# Nanobody variants against a putative Halieaceae thioredoxin

Target thioredoxin: MSFKRHWLALLLLLLGFSVQAESVKEGQLAPALNLPLLGARADESMSLEALRGKVVYLDFWASWCGPCRLSFPQLEALRQELGPRGFEVLAVNVDEFEDDALAFLDAIPVTYPVVRDADADSPARYGILGMPTGLLLDREGVVKRVHQGYRRSDGEKLRKEIVQLLESTE

Starting nanobody: EVQLVESGGGLVQPGGSLTLSCAASGFDFSIFYMAWYRQAPGKKRELVAGIDDSGRARYMDSVKGRFTISRDNAKNSVYLQMNSLRAEDTAVYYCAAIPRPSVFRRYWGQGTLVTVSS

Modelled complex:
Amino acid sequence: MSFKRHWLALLLLLLGFSVQAESVKEGQLAPALNLPLLGARADESMSLEALRGKVVYLDFWASWCGPCRLSFPQLEALRQELGPRGFEVLAVNVDEFEDDALAFLDAIPVTYPVVRDADADSPARYGILGMPTGLLLDREGVVKRVHQGYRRSDGEKLRKEIVQLLESTE
Amino acid sequence: EVQLVESGGGLVQPGGSLTLSCAASGFDFSIFYMAWYRQAPGKKRELVAGIDDSGRARYMDSVKGRFTISRDNAKNSVYLQMNSLRAEDTAVYYCAAIPRPSVFRRYWGQGTLVTVSS
């Protein structure tokens, strides 16, 4: 009885020295991610591993994020233009209430996959503090760019980066 | 350092009532979104109720009409009044603090056990 509690206490103290994950940096493989689709198809999942072979923009967002209203139409346009060449967007929703995310998508519809992280655990694993944040991944899942925030002019910059990655592996 | 300490859990019969409290420190409580979550044995943690900085409350359908979330910014505390308790409300209840709109970080308390059993 007391012996088991002493071992558990020691293990917890040792694990307690493990702190938070560092921010994902350019050149690193993006941490694994496998989350249910948002809304009616939530019994299905999407993973970063399933997107290997594509250039991926991994977008972390919530309905209460003002700049996300700017990014979504631009990301949709990029996905429509560059999707046939192997570009994809994977959007990770971290809203507390799913209905808020669904209302956002009703107002600003997109065709790319959106997954739900109900506990908002994935931003911590990626070391992401600010919103929105997007990670541009090459076809092997390696982070090539980290985009913090989103301004109207960022779409042109992102497009050039995507095209460079698509062409470097064609 | 952000700290959230839940209290008020215990054993209660079906149809009974409990009030949970969450005392907060280490941050500007008045501007945080606050929430209660729960985790039943063998299940994922789920949202129960949330309350914004202006005191506007929202509830999951499973608890609407039975639970009331409230906050007292002067006492840095958030409360969950649970009435008409059912066996399916048995869970560890967690207080959460969410620094909207610009930060992803979600802070959690250690939880308080609520058991609804005859």

The site lay mostly on target loops, combining acidic Glu96, Asp100 and Asp119 with aromatic Trp64 and Phe97 and a nonpolar patch around Val94, Pro123 and Ile128 to Met131. The binder's CDR3 covered Trp64, Glu96 and the patch, while its CDR2 Arg58 and framework Leu47 and Met60 met Phe97.

Numbering is sequential along each chain rather than by an antibody scheme. All structures, gains and losses were computed, not measured.

## Trial 1: R100L and R106K

With R100L and R106K in CDR3, the design ranked far worse than the start. Both arginines had formed salt bridges with target Glu96, and the variant had no reliable pose. Leucine removed one charge and lysine offered fewer hydrogen-bond donors, so either mutation could have been responsible.

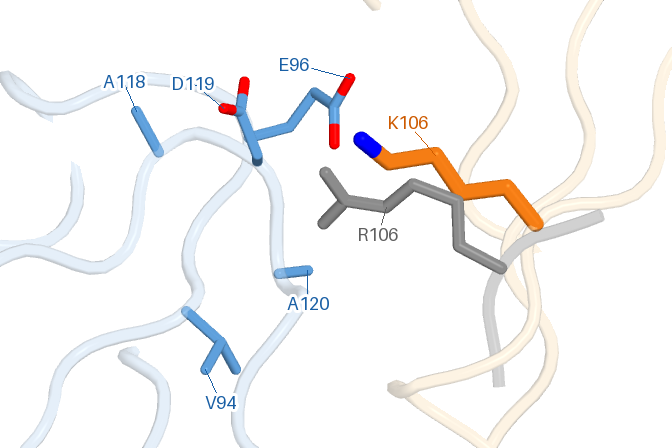
R106K near target Val94, Glu96 and Ala118, with the old side chain gray, the new one orange and target residues blue. Dashes in these pictures mark polar contacts in a single prediction; the description keeps to bonds found in a majority of the models.

## Trial 2: R105Q and R106L

The CDR3 pair R105Q and R106L lowered predicted affinity sharply. Binder Arg105 had only grazed target Gln20, whereas Arg106 had bridged to target Glu96 and hydrogen-bonded to the Val94 and Ala118 backbones. Leucine can do neither, making it the likelier cause, though the new arrangement was uncertain.

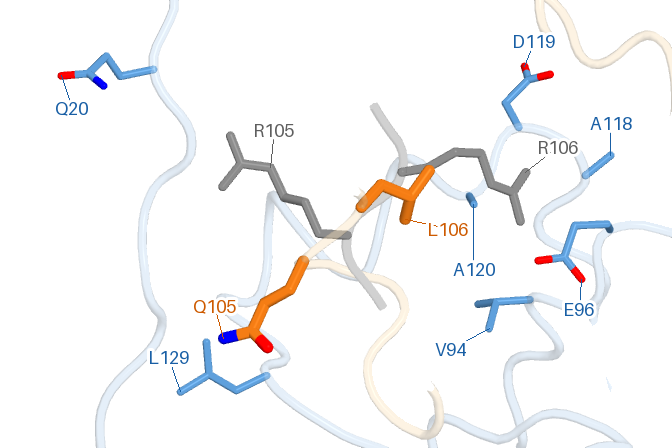
R105Q and R106L with target Gln20, Val94, Glu96 and Ala118.

## Trial 3: R58E and R100E

Together, R58E and R100E greatly underperformed the start in silico. Binder Arg58 had paired with target Asp100, and binder Arg100 with target Glu96. No dependable complex emerged, plausibly because the glutamates turned attraction to these acids into repulsion.

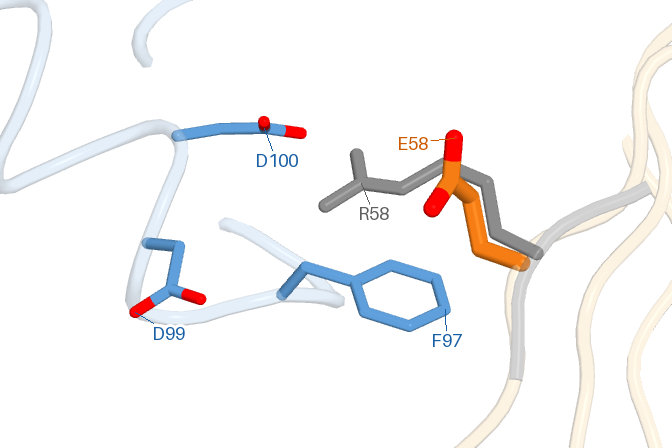
R58E laid onto the earlier pose, beside target Phe97, Asp99 and Asp100.

## Trial 4: G50E

The single CDR2 mutation G50E was far inferior by the score. Binder Gly50 had lain at the edge of target Phe97. The variant could not be placed reliably, but glutamate may have crowded that ring or brought negative charge too near target Glu96.

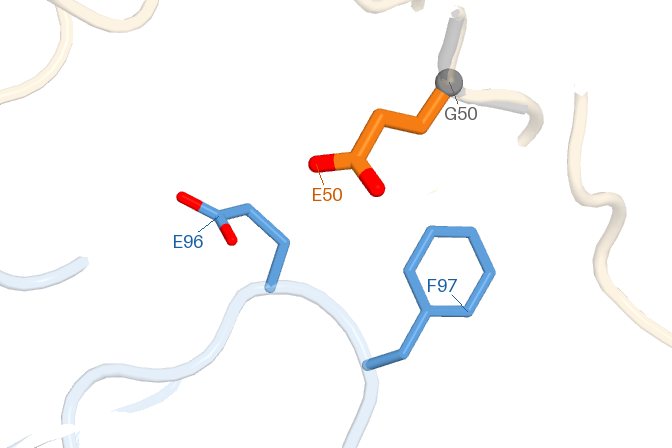
G50E superimposed on the earlier pose, with target Glu96 and Phe97.

## Trial 5: F104Y and R106D

Predicted affinity fell steeply with F104Y and R106D. CDR3 Phe104 had nestled against the target's nonpolar patch and Phe60, and tyrosine added a hydroxyl there. Aspartate reversed a charge facing target Glu96, a plausible source of repulsion, although the resulting contacts were unresolved.

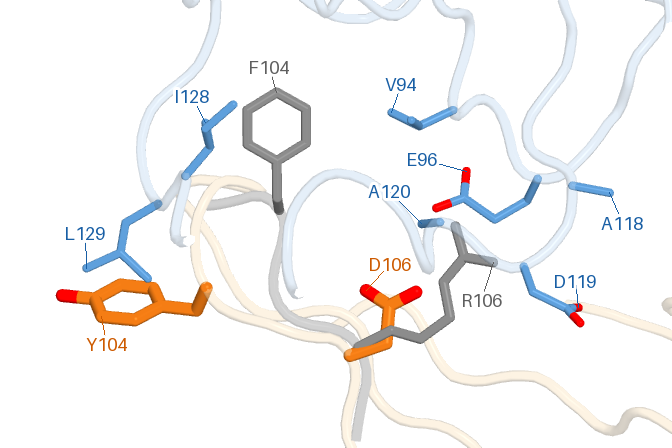
F104Y and R106D laid onto the earlier pose, near target Val94, Glu96 and Leu129.

## Trial 6: R58W and F104L

The variant carrying R58W and F104L ranked far worse than the start and lacked a convincing pose. Tryptophan could not replace binder Arg58's salt bridge to target Asp100, and leucine offered the nonpolar patch less surface than phenylalanine. Both losses may have mattered.

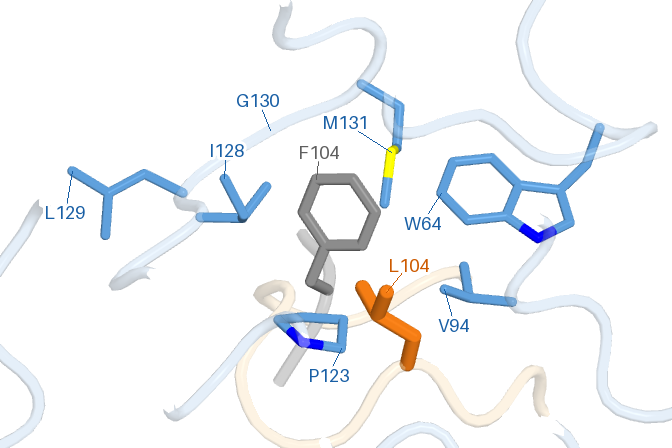
F104L among target Trp64, Val94, Pro123 and Met131.

## Trial 7: F104L and R106Y

F104L combined with R106Y underperformed in silico. These mutations removed the ring on the target's nonpolar patch and a charge beside its Glu96. With no trustworthy geometry, the contacts did not explain why the drop was smaller than in the preceding trials.

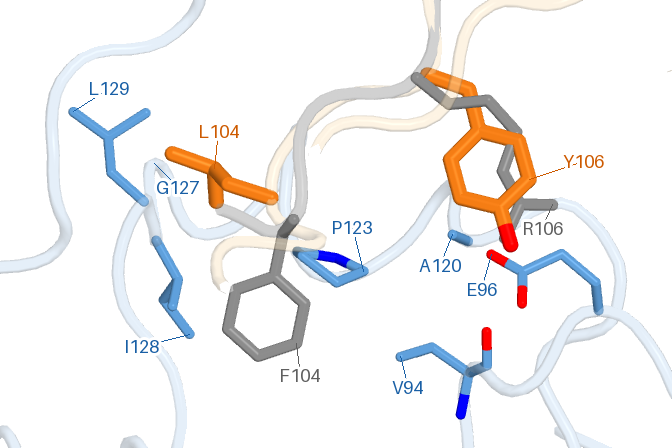
F104L and R106Y overlaid on the earlier pose, with target Glu96, Pro123 and Leu129.

## Trial 8: R58V

On its own, R58V was inferior to the start by the score. Binder Arg58 had rested against target Phe97 while reaching target Asp100. Short, uncharged valine probably could not fill that double role, and the variant's placement was uncertain.

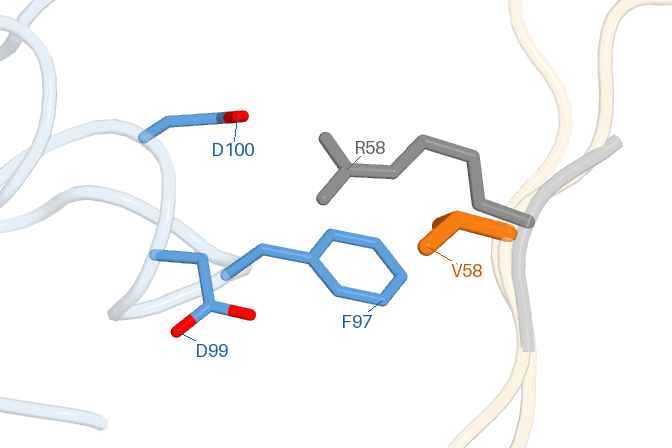
R58V set onto the earlier pose, near target Phe97 and Asp100.

## Trial 9: R100K and V103L

R100K and V103L produced a large fall in predicted affinity. In CDR3, Arg100 had contacted both target Trp64 and Glu96, while Val103 had only brushed target Trp64 and Leu129. Arginine's flat guanidinium group may suit this spot better than lysine's amine, but no firm pose emerged and the bulkier leucine could also have contributed.

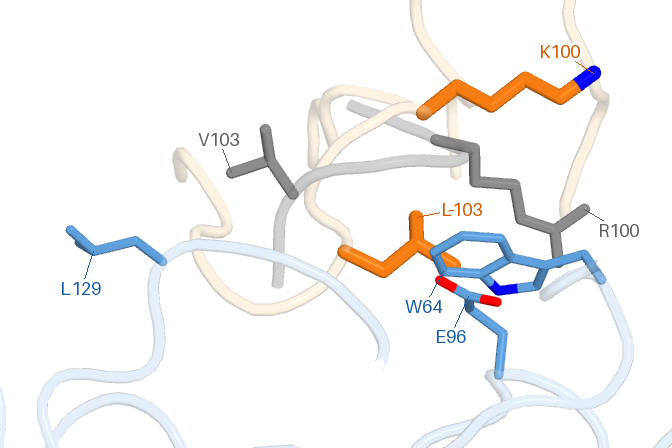
R100K and V103L with target Trp64, Glu96 and Leu129.

## Trial 10: F104Y and R105Q

Pairing F104Y with R105Q gave a design that ranked worse. It added a hydroxyl at the target's nonpolar patch and removed a CDR3 charge that had made little direct contact. The modelled complex was too uncertain to show which mattered.

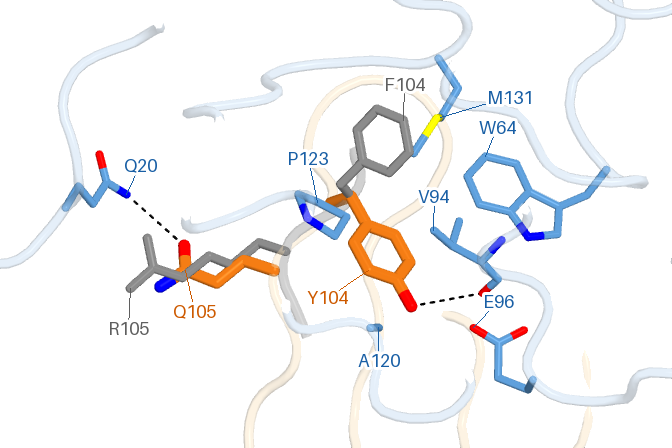
F104Y and R105Q with target Gln20, Trp64, Val94 and Pro123.

## Trial 11: R100A and P101M

The R100A and P101M variant underperformed by a wide margin in silico. Both original binder residues had leaned on target Trp64, and alanine also gave up the salt bridge to target Glu96. Replacing proline may have loosened CDR3 too, though no clear pose was available to check.

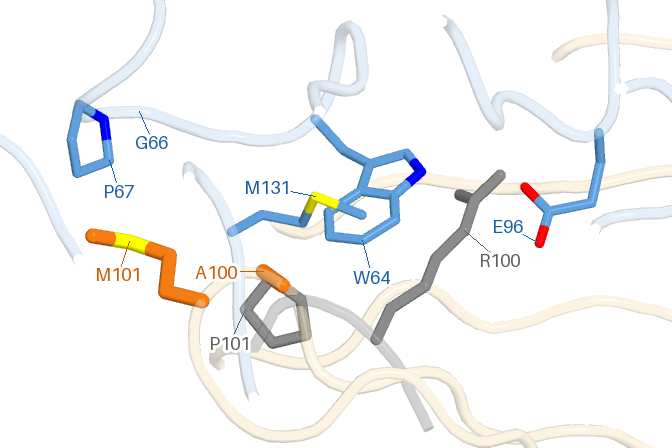
R100A and P101M near target Trp64, Pro67 and Glu96.

## Trial 12: Y33F and P101S

Y33F with P101S outperformed the start in silico and became the running best. In CDR1, Tyr33 had scarcely reached target Glu96 and Phe97, whereas Phe33 packed against both. Binder Ser101 gave up proline's packing on target Trp64, only skimming it and Met131, and binder Arg106 lost its hydrogen bond to target Ala118. Dropping the hydroxyl may have let the ring settle closer, but neither mutation was tested alone.

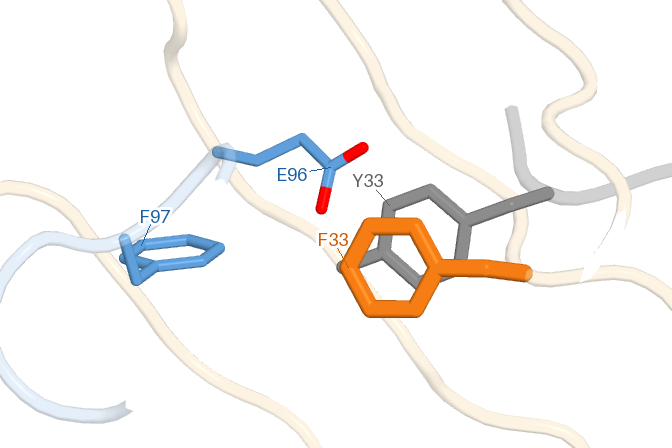
Y33F beside target Glu96 and Phe97.

## Trial 13: Y59D and F104Y

Predicted affinity rose when Y59D and F104Y were added to the running best, and both were kept. CDR2 position 59 stayed marginal to target Phe97. Binder Tyr104 traded packing on target Phe60, Ile128 and Leu129 for Trp64, retaining Val94, Pro123, Gly130, Met131 and the backbone hydrogen bond with Leu129. Binder Arg106 lost its bond to target Val94. The ring may have fitted better, although Asp59 could share the credit.

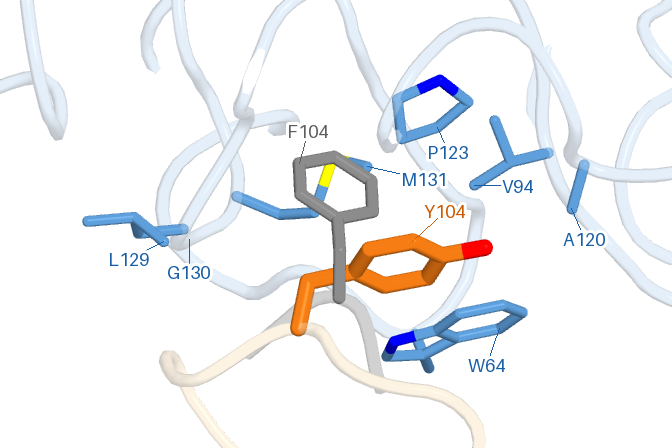
F104Y among target Trp64, Val94, Pro123, Leu129 and Met131.

## Trial 14: P99R

P99R was far superior by the score and was carried forward. Like the proline before it, CDR3 Arg99 hardly touched target Trp64. Elsewhere, the salt bridge to target Asp119 passed from framework Lys44 to Arg45, and binder Ile98 regained packing on target Glu96. The benefit may have been indirect, through altered loop shape or more positive charge near an acidic site.

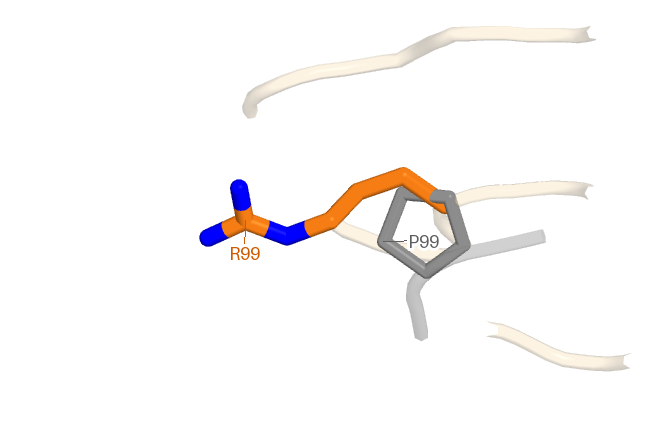
P99R, with no target residue close enough to be drawn.

## Trial 15: R100W

R100W ranked far worse than the running best. Binder Arg100 had lain against target Trp64 while pairing with Glu96. Tryptophan offered a flat surface but added bulk and removed the charge, which may explain why no credible pose was found.

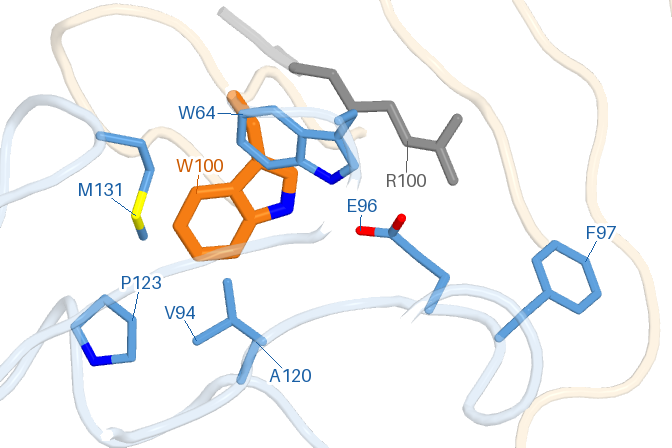
R100W laid onto the earlier pose, near target Trp64, Glu96 and Phe97.

## Trial 16: F33A and R106D

With F33A and R106D, predicted affinity dropped far below that of the running best. Alanine removed the binder ring lying on target Glu96 and Phe97. Aspartate replaced an arginine that had bridged to target Glu96 and pressed against Ala120. Lost packing and repulsion were both plausible, but the new interface remained undefined.

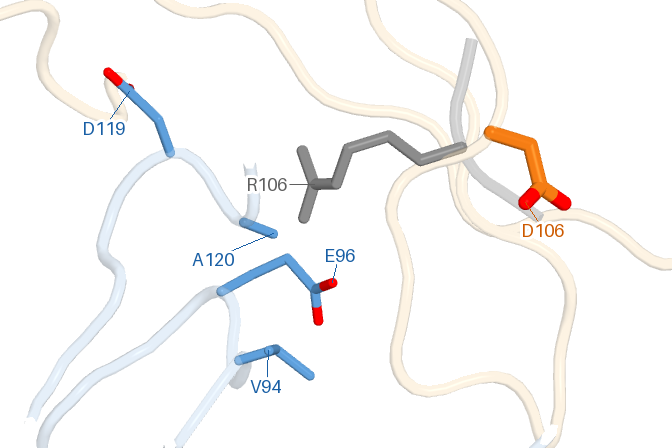
R106D overlaid on the earlier pose, with target Glu96, Asp119 and Ala120.

## Trial 17: F33K

F33K underperformed the running best in silico. Binder Lys33 only grazed target Glu96 and lost the packing on Phe97. Binder Ser102 lost its backbone bond with target Met131, and binder Tyr104 exchanged target Gly130 for Ala120. Binder Arg106 recovered hydrogen bonds to target Val94 and Ala118, apparently too little to offset the losses.

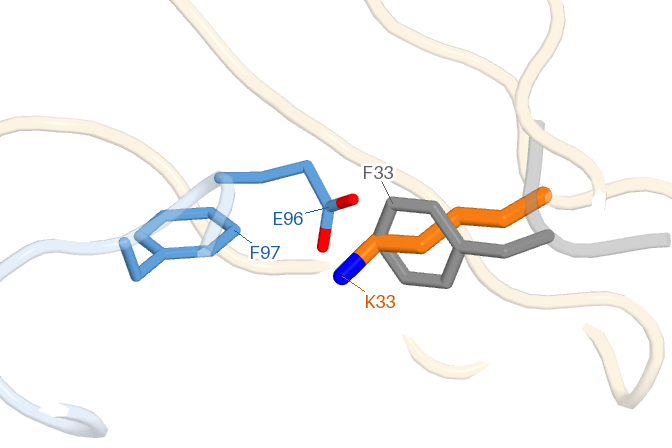
F33K beside target Glu96 and Phe97.

## The overall best: Y33F, Y59D, P99R, P101S and F104Y

The design from trial 14 ranked far better than the start, and its interface was predicted with confidence.

Final nanobody: EVQLVESGGGLVQPGGSLTLSCAASGFDFSIFFMAWYRQAPGKKRELVAGIDDSGRARDMDSVKGRFTISRDNAKNSVYLQMNSLRAEDTAVYYCAAIRRSSVYRRYWGQGTLVTVSS

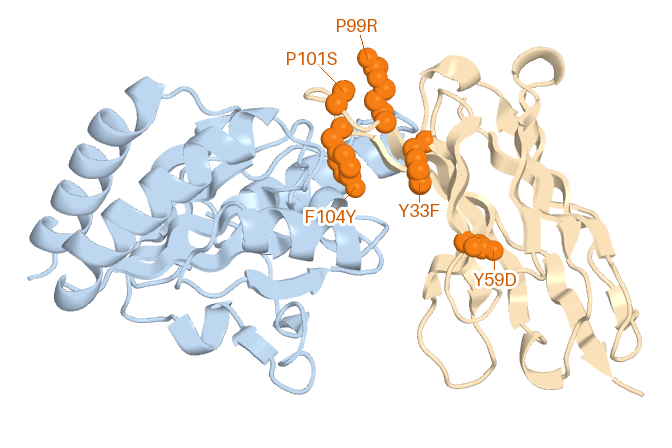
The whole final complex, with the target pale blue, the binder pale orange and side chains that differ from the start as orange spheres.

## What the target wants from a binder

The predictions favored arginines facing the target's acids: binder Arg100 and Arg106 at target Glu96, Arg58 at target Asp100, and Arg45 at target Asp119. Arginine was also strongly preferred to proline at binder position 99, despite little direct contact.

For packing, they favored binder Phe33 alongside Leu47 and Met60 on target Phe97, and an aromatic ring at binder position 104 on the nonpolar patch. Tyrosine served there in the best design, though its outcome varied with the accompanying mutations. Binder Ser102, Tyr104 and Arg105 added hydrogen bonds to the target backbone at Met131 or Leu129.

The predictions argued against acidic residues at binder positions 50, 58, 100 and 106, and against losing the ring at 33 or 104, although much of that evidence came from paired mutations. Every variant that replaced binder Arg58, Arg100 or Arg106 ranked worse, even those in which lysine preserved the charge.